# Designing a minibinder against a Desulfuromonadales acylphosphatase

The target was an acylphosphatase from Desulfuromonadales.

Target sequence: MSCFAHQYADEDYLRVLLTIRGQVQGVSFRKQALKRALELNVSGWIKNLDDGSVQGCLEGAAPDVEELLQWCSLGPEPARVQSIESEFHDYAGEFDGFYIIYPD

Starting binder: MAARRRRARRRASSSLSSAEEYAFLFMIRLLANYTPAQLAKAKIKVSPSQIEEFAREAKRRFPKFRGLSEEELVARFAIISKVEPAQ

Here is the predicted structure of the unmutated complex.
Amino acid sequence: MSCFAHQYADEDYLRVLLTIRGQVQGVSFRKQALKRALELNVSGWIKNLDDGSVQGCLEGAAPDVEELLQWCSLGPEPARVQSIESEFHDYAGEFDGFYIIYPD
Amino acid sequence: MAARRRRARRRASSSLSSAEEYAFLFMIRLLANYTPAQLAKAKIKVSPSQIEEFAREAKRRFPKFRGLSEEELVARFAIISKVEPAQ
């Protein structure tokens, strides 16, 4: 008999809206998040807000989204993440890739 | 097609929505695996009623929480929450 502690059930999908505060702009946060999102097959977007925070929306398989969330709590080496606010939502299938949203 | 099968196994004994279920499980993993400094950064957006329900669910599902009161568990979840008053 095999008892797998992590035996997979059907994969869950989810969406997370997040706001990242701290020294998080001008440190390649969005570029590195894009790279990680593509590696993890996570869809959505990420952008800088005028108040100095970074905002994003992550959609995908729950383990992959969780892994990207964990990376975002640290950020790239130059970043100083002070907080990461997360709001969990049901998966909507809204995005076909991951995009950096730039200001006009 | 594949997305529909994923929703079939949830909520056997729980009133949590799918999103609430995953937020709850993510919070459990944070509390189990992270240092206080790492936890201080996390702010999962929840309501007071959701935190209370998460505390009850934690006692129901995980033996390691059985010896804690709901009050103690609410306090632990609050560490990593952005709790907003009912509007």

All structures and binding outcomes here were computed predictions, not laboratory measurements.

## The strand pairing and the helix beside it

Round 1 tried K43→M, and the predicted verdict was reduced binding. In the binder's first strand, K43 made backbone hydrogen bonds to target I84 and S86 and lay against S83 and E85. Methionine kept all but the S83 contact, while the binder shifted and its A19 left target D90. Losing a positive charge beside acidic E85 may have mattered. The parent sequence stayed.

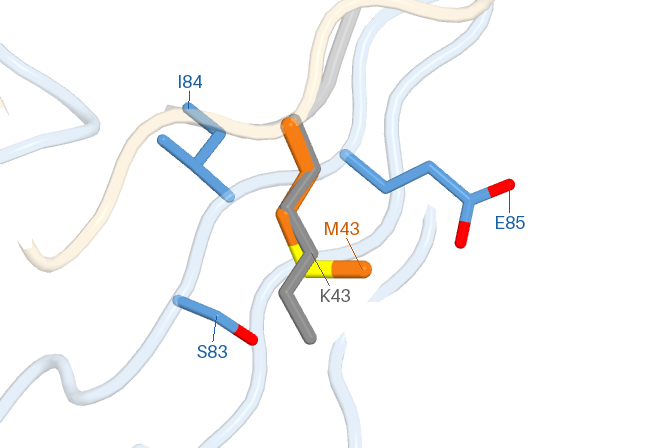
K43→M near target S83, I84 and E85, with the old side chain gray, the new one orange and target residues blue. Here and below, any dashes link polar atoms that lie close in one sampled model; the text goes by what most predictions agree on, which may be fewer bonds.

With F26→Y in round 2, the binder was predicted to hold the target about as before. Either ring, projecting from the binder's second helix, rested against target E66, L69 and F88, and the hydroxyl found no partner. Binder A19 again left D90, so that loss alone seemed tolerable. F26 was retained.

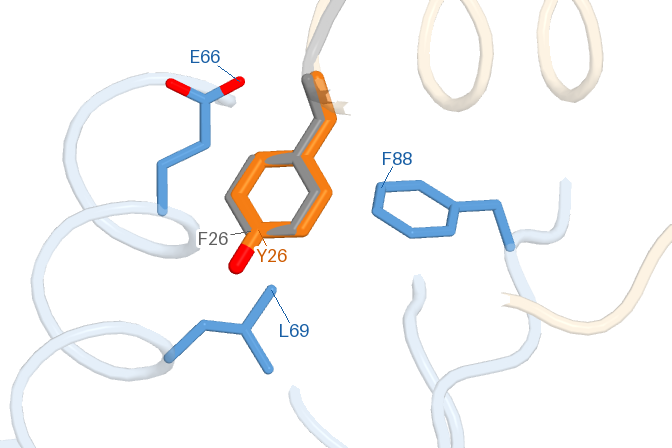
F26→Y beside target E66, L69 and F88.

## A binder loop and the target's charged surface

The short version for round 3, A86→D: likely better binding. Neither side chain at this binder loop position touched the target steadily. The binder repositioned, however, and its E84 moved away from the like-charged target E85. Relief of that repulsion may have helped indirectly. This became the parent sequence.

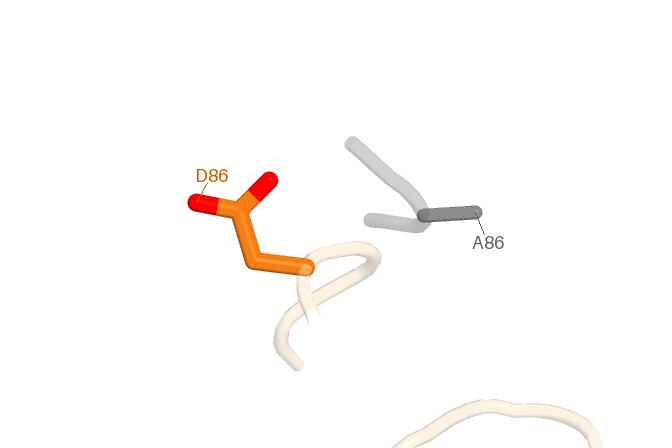
A86→D, with the old binder overlaid on the new pose and no target residue close enough to draw.

Round 4's R29→K was expected to bind on par with the parent sequence. On the binder's second helix, lysine preserved the salt bridge to target E66 but gave up arginine's packing against it. Charge apparently mattered more than shape, and the swap was not kept.

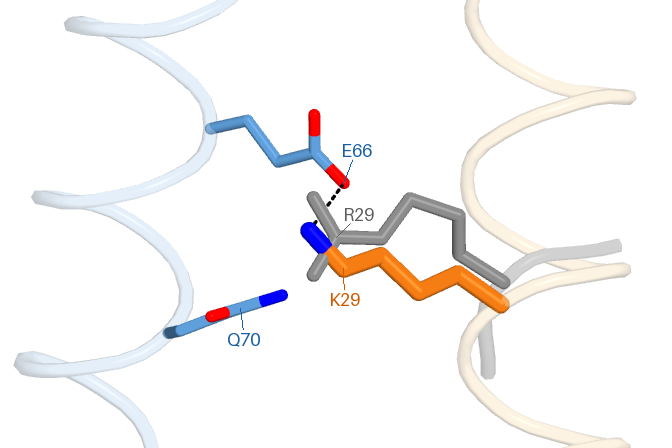
R29→K near target E66 and Q70.

## The second helix near the target's N-terminal segment

With Y22→G in round 5, the complex was predicted to form more readily. The tyrosine had hydrogen-bonded to the target backbone at E11 and D12 and to the D12 side chain, and had leaned on D12 and L14. Glycine traded all this for a backbone hydrogen bond to target Y8. As the binder resettled, its L25 met Y8 and its A19 left target F88. Glycine usually destabilizes a helix, but removing the ring perhaps allowed a better seating. G22 was carried forward.

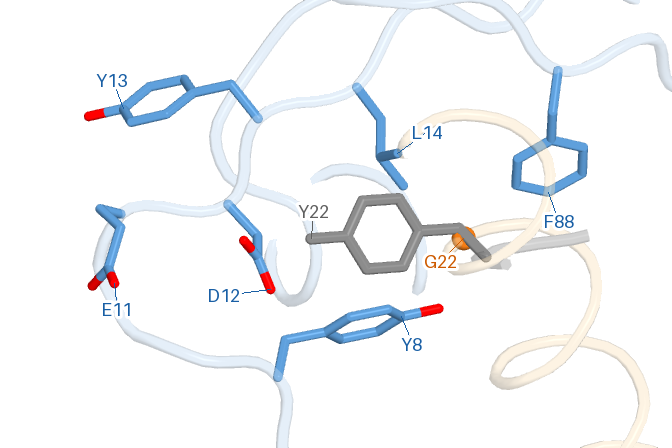
Y22→G among target Y8, E11, D12, L14 and F88.

## Along the target's edge strand

For round 6, A23→Q + K45→R, the modelled verdict was sharply reduced binding. Binder A23 had sat against target F88, while K45 had paired its backbone with target S86 and touched E87. The variant gave no reliable docking arrangement, so its contacts could not be read. Glutamine might have crowded F88, but either swap could have been responsible. Both were dropped.

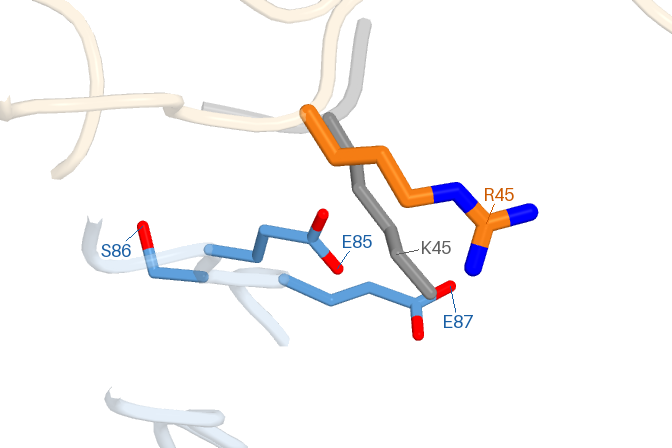
K45→R beside target E85, S86 and E87.

With K41→E + K82→R in round 7, the binder was predicted to hold far more loosely. In the binder's third helix, K41 had touched target V81 and hydrogen-bonded to its backbone. Glutamate, which cannot donate such a bond, lost V81 but kept the Q82 contact and backbone pairing with I84. R82, in the second strand, preserved the salt bridge to target E85. The binder moved, its R4 and R7 finding target E11 and D10 while R29 and K43 lost packing. The charge reversal looked the likelier culprit, though it was never tested alone. Neither swap was kept.

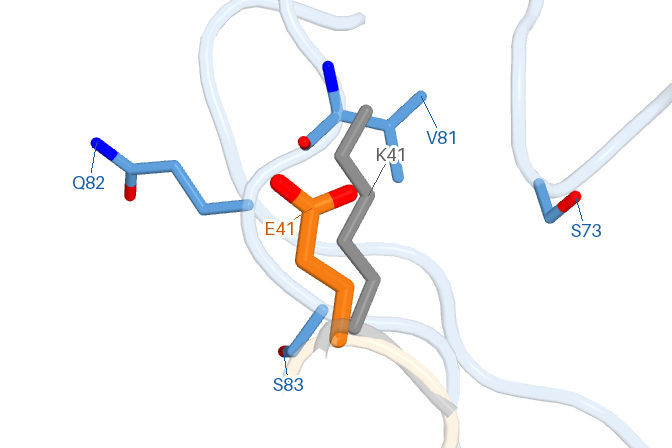
K41→E near target S73, V81, Q82 and S83.

Round 8, R29→K + A42→F, came out as likely better binding. K29 still formed the salt bridge to target E66. In the binder's first strand, A42 had only grazed target I84, whereas phenylalanine lay against both I84 and S73. With the accompanying shift, binder F26 gained target Q70 and K43 lost S83. Since R29→K had been neutral on an earlier parent, the ring's added burial was the plausible cause, though not isolated. Both swaps entered the parent sequence.

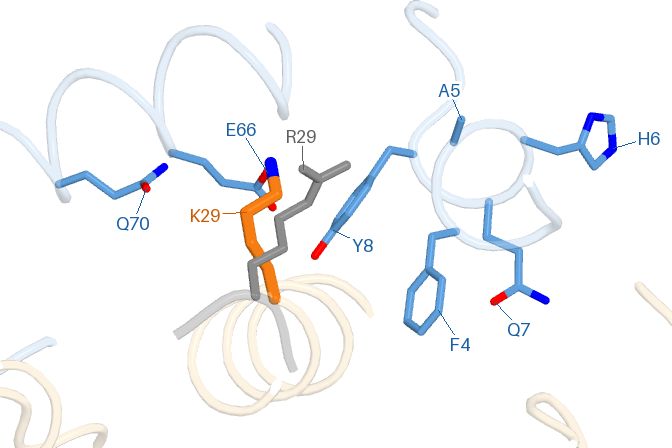
R29→K near target Y8, E66 and Q70.

## Around target D90 and E85

The A19→L variant of round 9 was expected to bind far more weakly than the parent sequence. On the binder's second helix, A19 touched target H89 and made a backbone hydrogen bond to D90. Leucine added contact with F88 but lost that bond, and new contacts from binder S18 to D90 and K43 to S83 did not compensate. Its bulk probably held the helix away from D90. Alanine stayed.

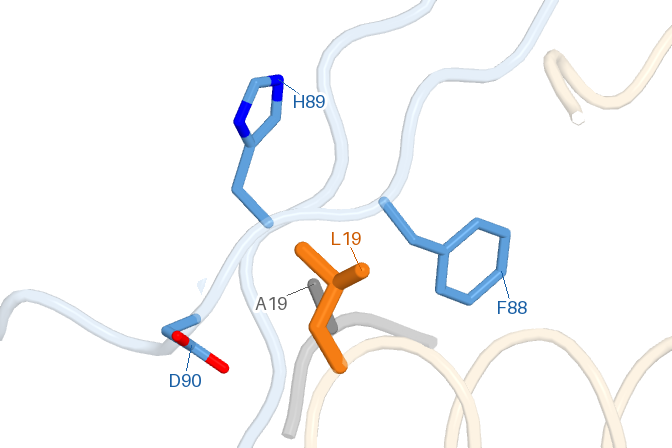
A19→L beside target F88, H89 and D90.

With R61→E + K82→Y in round 10, the complex was predicted to form less readily. R61, in the binder's fourth helix, had only brushed target Q7, while K82 had formed a salt bridge with target E85. Neither replacement made steady contact, although the shifted binder brought A19 against D90. The lost bridge was a reasonable suspect, but both swaps removed positive charge facing an acidic target. The pair was discarded.

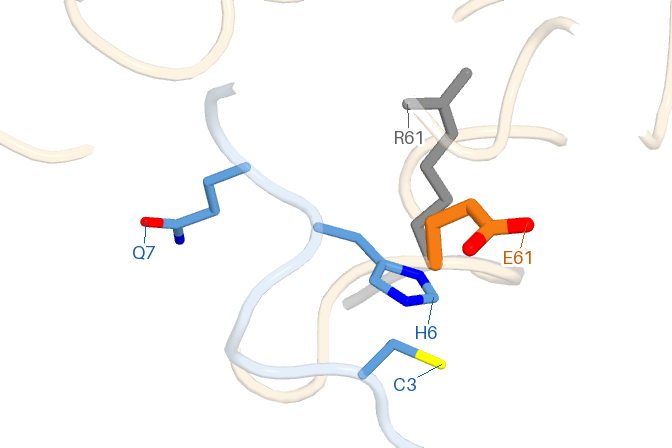
R61→E near target C3, H6 and Q7.

## The helical face and its margins

For L25→I in round 11, the computed verdict was essentially unchanged binding. Binder L25 rested on target Y8, whereas the β-branched isoleucine left Y8 and only skimmed E66. That suggested the Y8 contact was dispensable. Leucine remained.

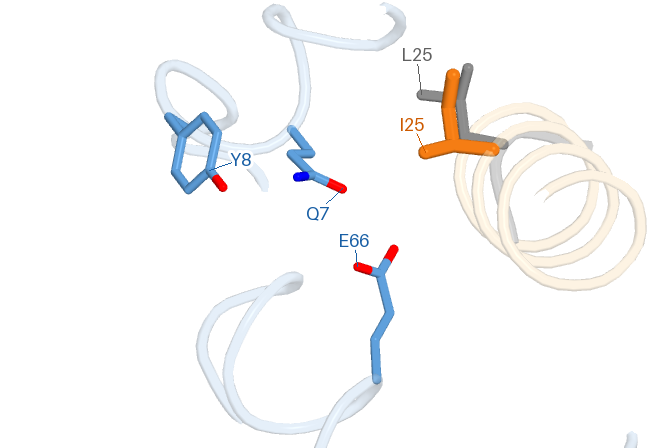
L25→I near target Q7, Y8 and E66.

With S18→H in round 12, the binder was predicted to hold much as before. On the second helix, histidine made fuller contact with target D90 than serine had, and the binder moved. Extra contact at this margin seemed to buy nothing, and S18 stayed.

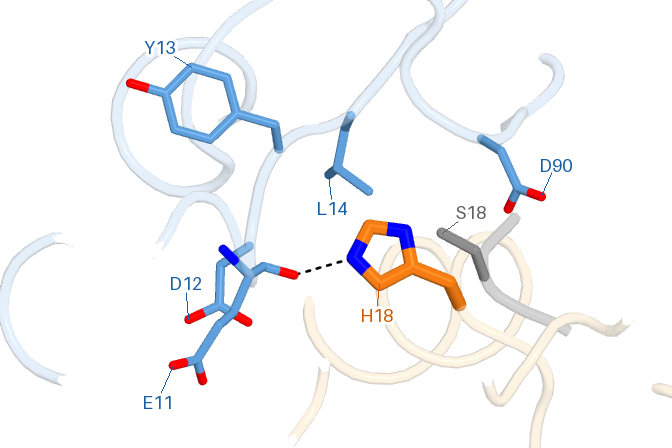
S18→H near target D12, L14 and D90.

Round 13, I28→V + F42→Y, amounted to likely no change. Binder V28 still reached target F4. Y42 kept the ring against target S73 and I84 and added a hydrogen bond to S73. Nearby, binder K41 exchanged Q82 for S73, and K43 regained S83. Unless their effects cancelled, both conservative swaps were tolerated, but neither was kept.

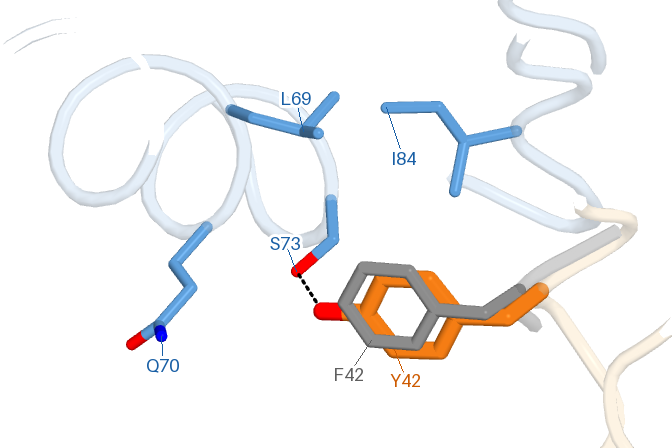
F42→Y among target L69, Q70, S73 and I84.

Round 14's S18→Y + G22→S was expected to bind more weakly than the parent sequence. Binder Y18 grazed target D12 as well as D90, and S22 added a glancing contact with E66 to glycine's with L14 and F88. The binder shifted, but these faint contacts did not explain the loss. The parent sequence stood.

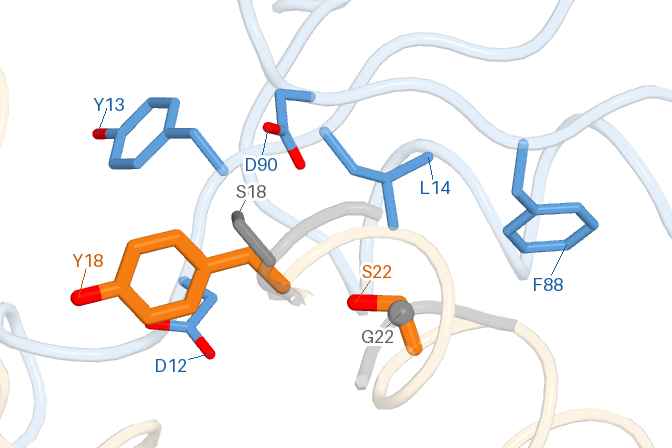
S18→Y + G22→S near target D12, L14, F88 and D90.

With A19→T in round 15, the complex was predicted to form about as readily. Like leucine, threonine touched target F88 and H89, but it also hydrogen-bonded to the backbone and side chain of D90. Binder S18 bonded to D90 too as the helix moved. Being smaller and polar, threonine probably preserved an attachment that leucine had disrupted. A19 was retained.

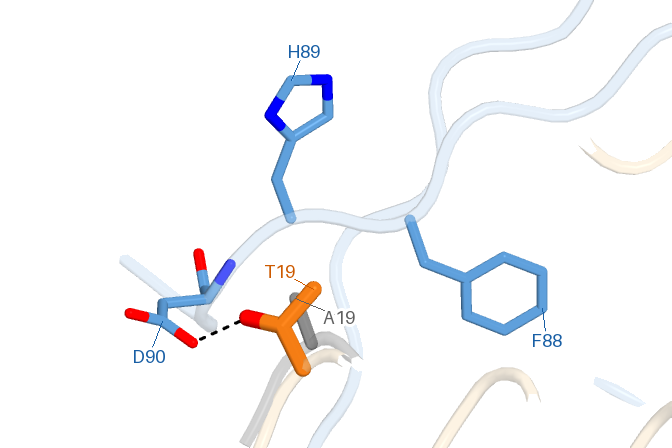
A19→T beside target F88, H89 and D90.

Round 16 revisited F26→Y, and the predicted verdict was little change in binding. The ring still covered target E66, L69 and F88, while packing against Q70 gave way to a hydrogen bond. The binder shifted, its K41 trading target Q82 for S73. The ring itself seemed to do the work, so F26 stayed.

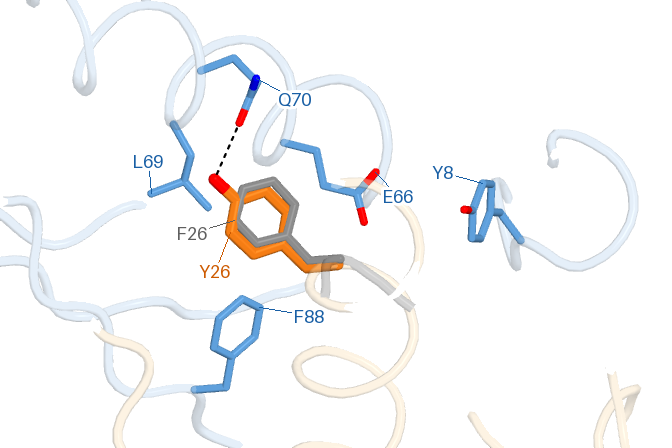
F26→Y among target E66, L69, Q70 and F88.

With R10→A in round 17, the binder was predicted to hold as before. R10, in the binder's first helix, had only brushed target Q7, and alanine made no steady contact, consistent with a peripheral position. The swap was not kept.

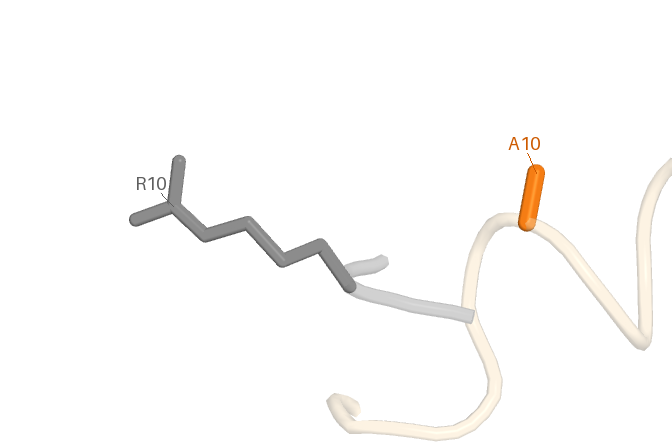
R10→A, with the old binder overlaid on the new pose and no target residue close enough to draw.

## What this target wants from a binder

The best design carried Y22→G + R29→K + A42→F + A86→D. It was predicted to bind far better than the starting binder, with a confidently modelled interface.

Final binder: MAARRRRARRRASSSLSSAEEGAFLFMIKLLANYTPAQLAKFKIKVSPSQIEEFAREAKRRFPKFRGLSEEELVARFAIISKVEPDQ

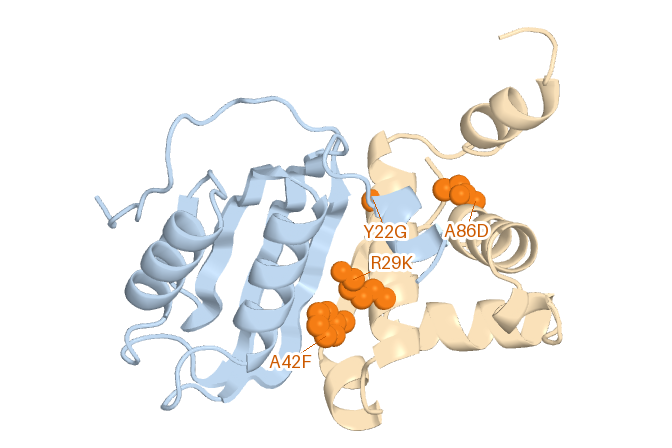
The final complex, target pale blue and binder pale orange, with side chains that differ from the start as orange spheres.

The predictions favored backbone pairing of binder residues 41, 43 and 45 with target I84 and S86, reinforced by aromatic packing. Either phenylalanine or tyrosine served at binder 42, against S73 and I84, and at 26, against L69 and F88. Binder A23 and I44 also met target F88, I28 and F62 covered F4, and Y34 hydrogen-bonded to Q70.

They also favored positive charge facing the target's glutamates: lysine or arginine at 29 for E66, and lysines at 43, 45 and 82 around E85 and E87. Small residues suited the second helix's near end, with alanine or threonine at 19 and glycine at 22. Aspartate at 86 helped without touching the target.

The changes to avoid, by these predictions, were leucine at 19, methionine at 43 and tyrosine at 22. Glutamate at 41, enlarging A23 and removing the charge at 82 were suspect, though tried only in pairs. Extra hydroxyl hydrogen bonds brought no clear predicted gain.